# Editing a minibinder against ribosomal protein bL17

An arginine on a helix of the target stands out in this site, meeting both acidic and aromatic side chains of the starting binder. The target is bL17, a protein of the bacterial large ribosomal subunit, and the binder is a helical chain of 64 residues. All structures and binding effects here are computed, so experiments might show otherwise.

Target sequence: MRHAVAGYKLGRSKGQRNSLRRTLINQLFTHERIRTTRAKALAIRGDAERLITLARNSSKGTDIDKVNARRRAAARLGNPATVRKLFDDIAPRYANRNGGYTRIVKLGPRLGDAAEMVLIELVEG

Starting binder: QSIKDMSVDELFQALYDLLEGGYSREEVVEFAEEVRDYWKDEELREALYEFMMELAEQWFEANQ

Each design is made from the working design, the best so far, and compared with it. Edits carry forward only where stated. Residues belong to the binder unless marked as the target's.

## F51L/L55Y/W59I

What happens when aromatic and aliphatic side chains are reshuffled on helix 3?

Result: The predicted effect is strongly negative. Originally F51 lies against target R70, R71 and A74, while L55 and W59 meet target P80. The variant cannot be placed reliably, and no single edit can be blamed.

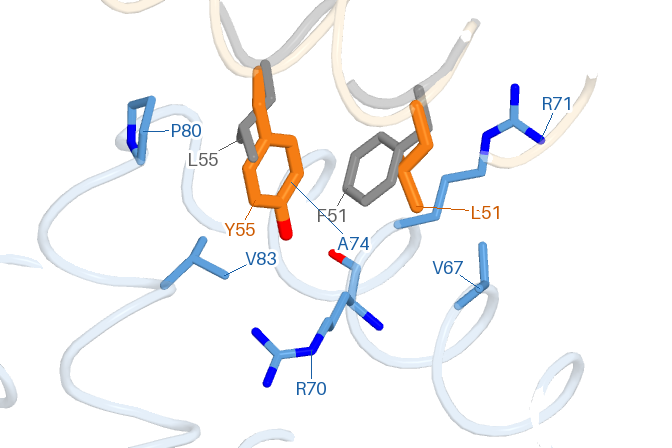
F51L and L55Y overlaid on the earlier pose, with old side chains gray, new ones orange, and target V67, R70, R71, A74, P80 and V83 blue. Dashes in these pictures mark polar contacts in a single prediction; the text follows the consensus of the predictions, so the two can differ.

## D9Y/Y16M/W39N

How do two edits on helix 1 and one in a loop fare?

Result: The modelled interaction gets weaker. Y9 gives up aspartate's salt bridges to target K66 and R70 and touches target D88. M16 still meets target P80 but lacks the hydroxyl to hydrogen-bond with its backbone, and N39 loses contact with target D63. Any of these losses could matter.

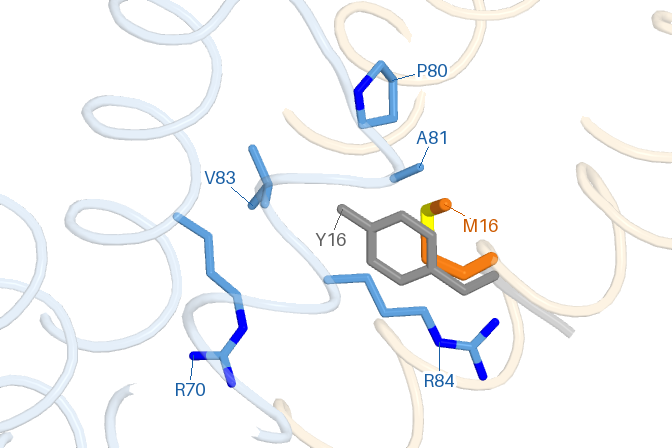
Y16M near target P80 and R84.

## K40T/L48P/E54D

What about a loop threonine, with proline and a shorter acid in helix 3?

Result: This design scores far below the working design. L48 rests on target V67 and E54 pairs with target R71 beforehand, but the new arrangement is uncertain. Proline may distort the helix here.

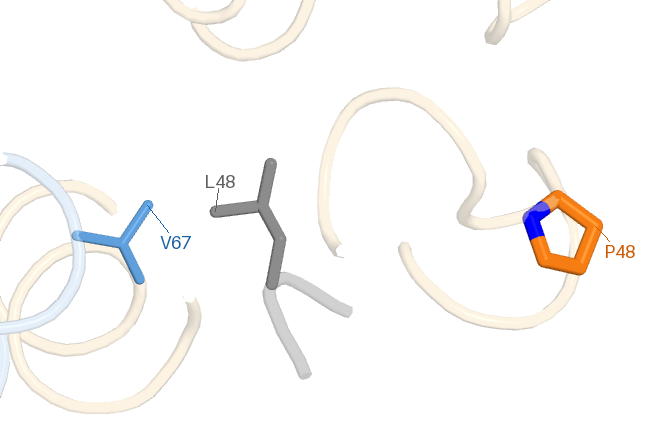
L48P overlaid on the earlier pose beside target V67.

## L55I

Does moving a side-chain branch on helix 3 matter?

Result: The edit is predicted to strengthen binding and joins the working design. Leucine sits against target P80, whereas isoleucine only grazes it, so the contacts do not explain the gain.

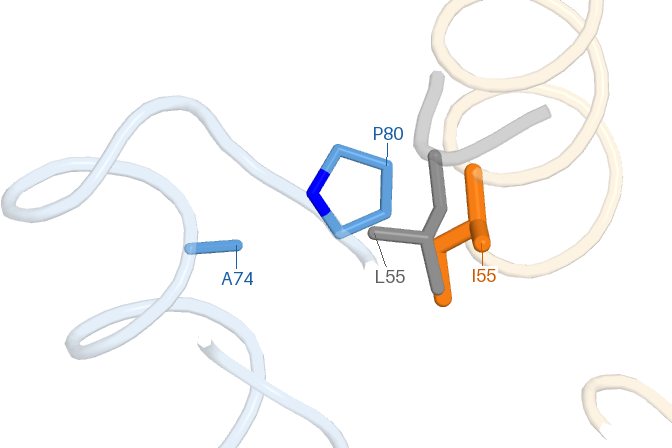
L55I beside target A74 and P80.

## Q13N/Y16V

What follows from shrinking two side chains on helix 1?

Result: The design is predicted to bind more weakly. N13 gains a backbone hydrogen bond with target R84, but V16 cannot keep tyrosine's bond to the target P80 backbone. F12 spreads onto target P80, V83 and R84, while D9 loses its salt bridge to target K66, suggesting that the helix shifts.

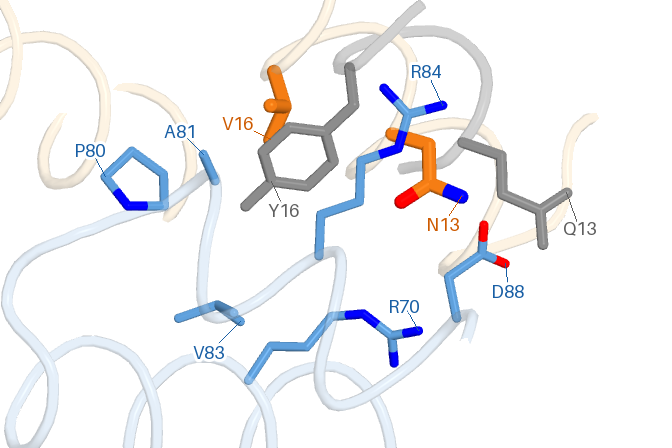
Y16V and Q13N near target P80, R84 and D88.

## Y16E/I55V

How does an acid on helix 1 combine with valine on helix 3?

Result: The modelled interaction gets much weaker, and no dependable bound structure emerges. The edits remove Y16's ring from target P80 and R84 and trim I55. Glutamate may be a poor partner for the target's nonpolar proline.

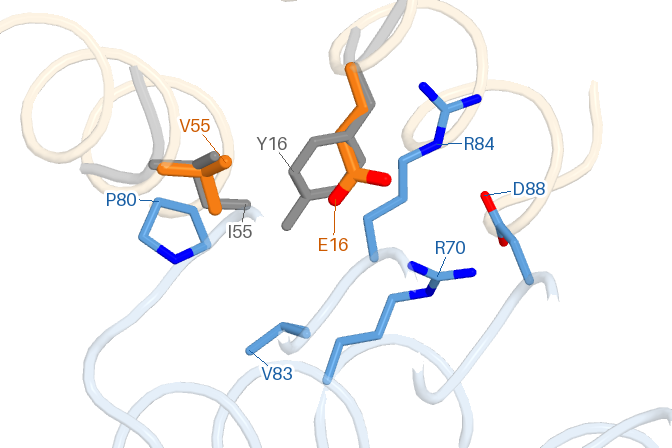
Y16E and I55V overlaid on the earlier pose near target P80 and R84.

## L44P/E50I/E54R

What if helix 3 gains a proline and loses two acids?

Result: The edits are predicted to weaken binding greatly, leaving the binder's placement unclear. They remove L44 from target D63, I64 and V67, and put a positive charge where E54 pairs with target R71. Lost packing, helix strain and repulsion are all plausible causes.

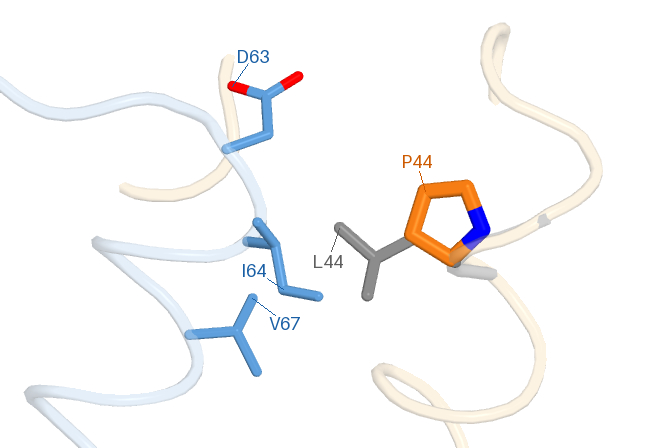
L44P overlaid on the earlier pose by target D63, I64 and V67.

## D17L/E20R/E50L

What comes of replacing three acids across helices 1 and 3?

Result: The predicted effect is sharply negative, with no trustworthy placement. D17 and E20 form salt bridges with target R84 in the working design. Leucine cannot do so, and arginine probably repels that partner.

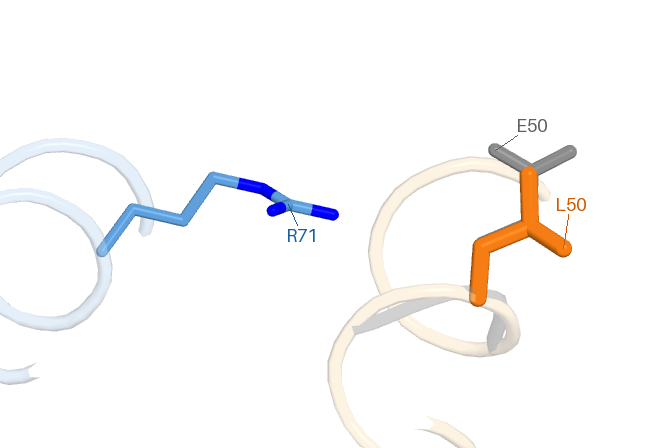
E50L overlaid on the earlier pose near target R71.

## V8A/Q13V/L44H

How do smaller residues on helix 1 fare alongside histidine on helix 3?

Result: The design is predicted to bind far more weakly. V8 and L44 both reach target V67, but A8 meets only target D63, and H44 only target I64. Thinner nonpolar packing may be responsible, even though F12 now reaches target V67.

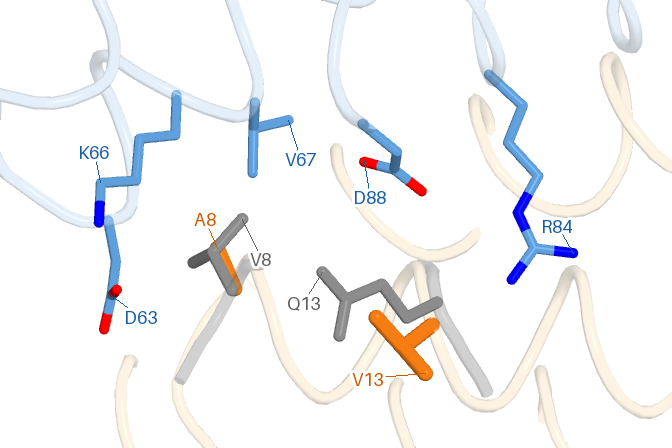
V8A and Q13V with target D63, K66, V67, R84 and D88.

## E33K/A62L

What do a charge reversal on helix 2 and a larger residue late in helix 3 do?

Result: The modelled interaction gets stronger, and both edits are kept. L62 reaches target N79, where alanine has no lasting contact. Position 33 stays off the interface, so leucine is the likelier contributor, though it is not tested alone.

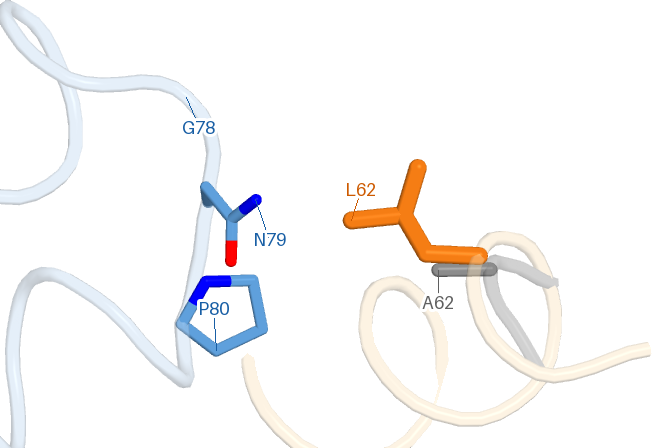
A62L beside target G78, N79 and P80.

## A47P/F51A/E54L

What happens when helix 3 takes a proline and gives up a ring and an acid?

Result: The predicted effect is positive, and all three edits carry forward. P47 skims target V67, and A51 retains only target R71 from phenylalanine's partners. L54 trades the salt bridge with target R71 for nonpolar contact with target A74 and A75.

Nearby, I55 settles onto target A74 and P80, and Q58 hydrogen-bonds to the target A74 backbone, although Y16 loses its bond to target P80. Removing the bulky ring may let helix 3 sit closer.

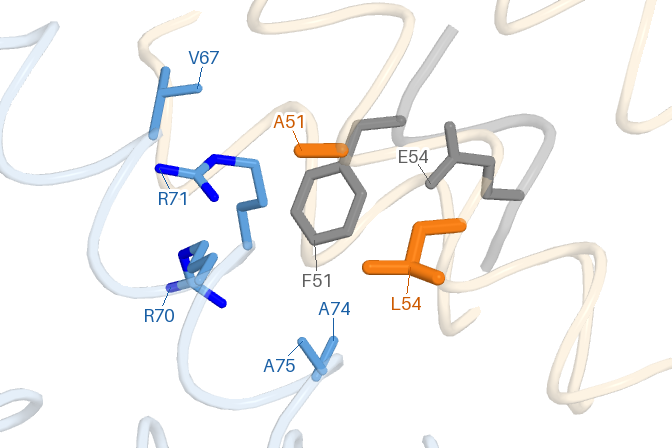
F51A and E54L near target R71, A74 and A75.

## D9Y/Q13N

How do these two helix 1 edits behave as a pair?

Result: They score far below the working design. Y9 merely brushes target R70 and D88, forfeiting the salt bridges to target K66 and R70. A hydrogen bond from N13 to target R84 apparently cannot compensate.

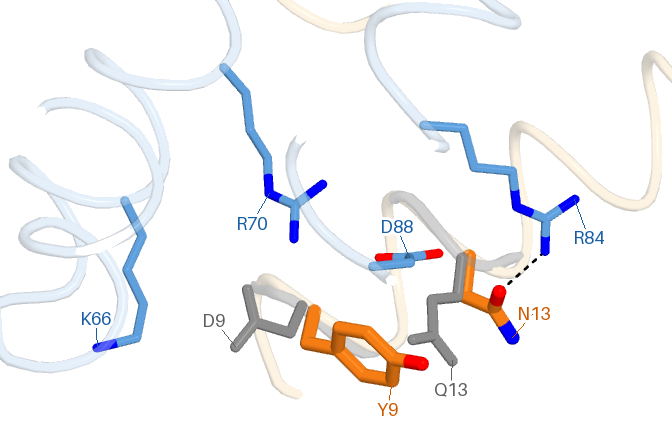
D9Y and Q13N with target K66, R70, R84 and D88.

## F12E/Q58F

What if helix 1 loses a phenylalanine and helix 3 gains one?

Result: Binding is predicted to weaken greatly, and the new contacts are uncertain. The edits take F12's ring off target R70 and remove the amide that bonds to the target A74 backbone. Phenylalanine may also crowd the target loop at G78.

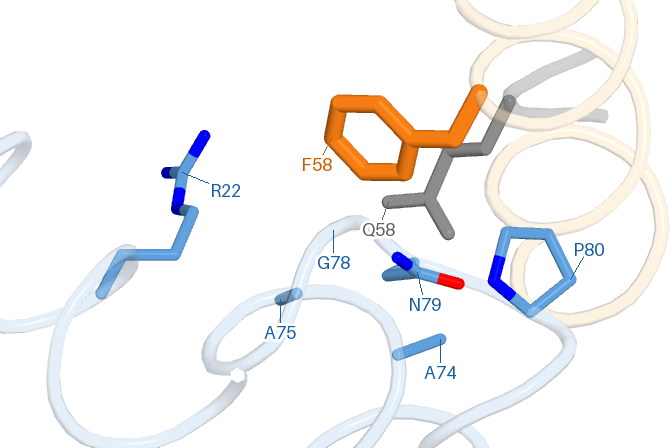
Q58F near target A74, G78 and P80.

## L19M/Y38E/E43S

What does one edit in each helix do?

Result: The predicted effect is about neutral, and the working design stays. None of these positions holds a lasting target contact before or after. Y16 regains its hydrogen bond to target P80 without evident benefit.

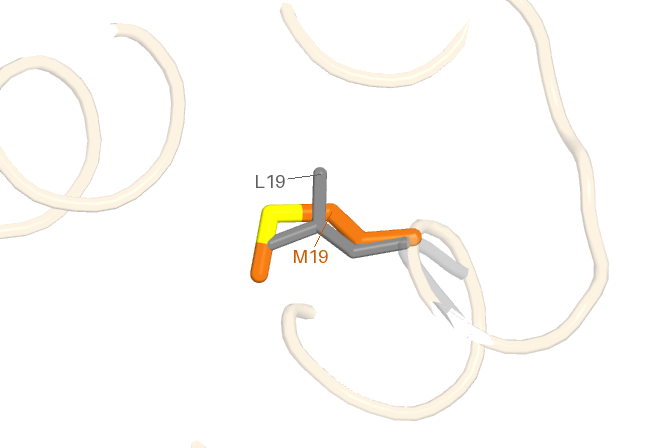
L19M, with no target residue near enough to draw.

## F12D/E20Q/L54I

How does relocating an acid on helix 1 combine with isoleucine on helix 3?

Result: The modelled interaction gets far weaker, with no clear binding mode. The ring against target R70 goes, as does E20's charge beside target R84, and the side chain facing target A74 and A75 changes shape. Their effects cannot be separated.

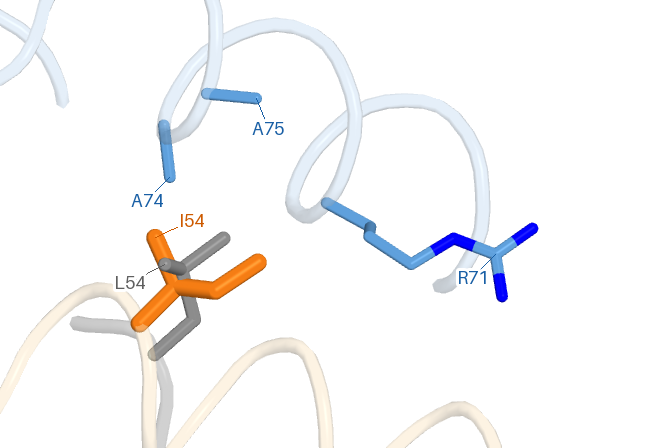
L54I beside target R71, A74 and A75.

## V8A/L48M

What about alanine on helix 1 with a flexible methionine on helix 3?

Result: The predicted effect is negative. A8 gains a backbone hydrogen bond with target D63 but leaves target V67, which M48 now meets more fully. D9 loses its salt bridge to target R70 and I55 leaves target A74, so the repacking may unsettle both helices.

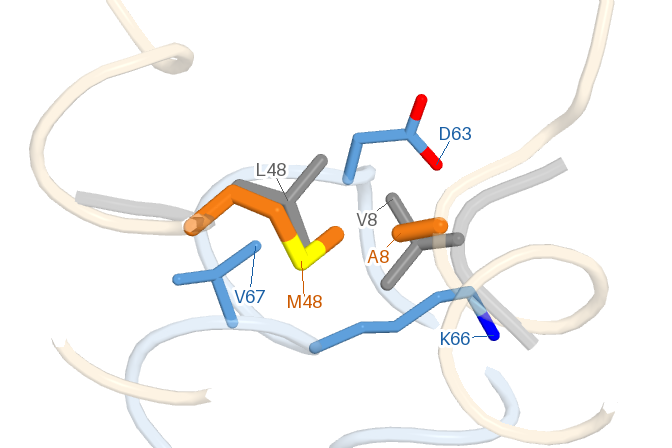
V8A and L48M near target D63, K66 and V67.

## What does this target want from a binder?

The best design carries E33K/A47P/F51A/E54L/L55I/A62L. It is predicted to bind far more tightly than the start, with a confidently modelled interface.

Final binder: QSIKDMSVDELFQALYDLLEGGYSREEVVEFAKEVRDYWKDEELREPLYEAMMLIAEQWFELNQ

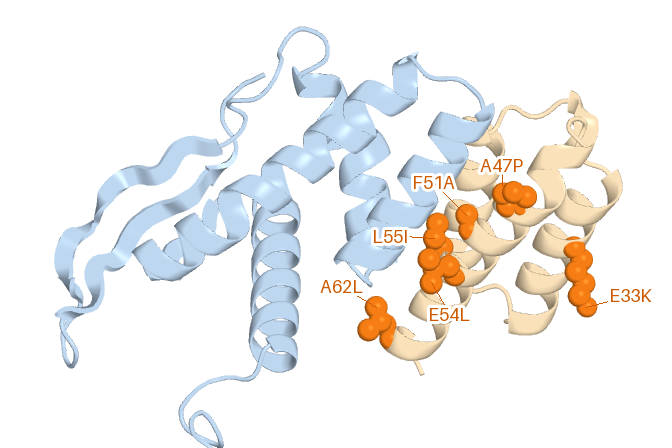
The final complex, with the target pale blue, the binder pale orange and side chains that differ from the start as orange spheres.

On helix 1, the predictions favor acids facing the target's positive charges: D9 for target K66 and R70, and D17 and E20 for target R84. They also favor nonpolar V8 by target V67 and aromatic rings at 12 and 16.

On helix 3, they favor mostly aliphatic side chains: L44 by target I64, small A51 together with L54 by target R71 to A75, I55 by target P80, and L62 by target N79. Q58 supplies an amide for the target A74 backbone.

The predictions argue against removing the interface acids of helix 1, replacing its rings at 12 and 16 with acids, or shrinking V8. Proline appears to depend on position, being tolerated at 47 but present in much poorer designs at 44 and 48. Only L55I is tested alone, so the other preferences are inferred from combined edits.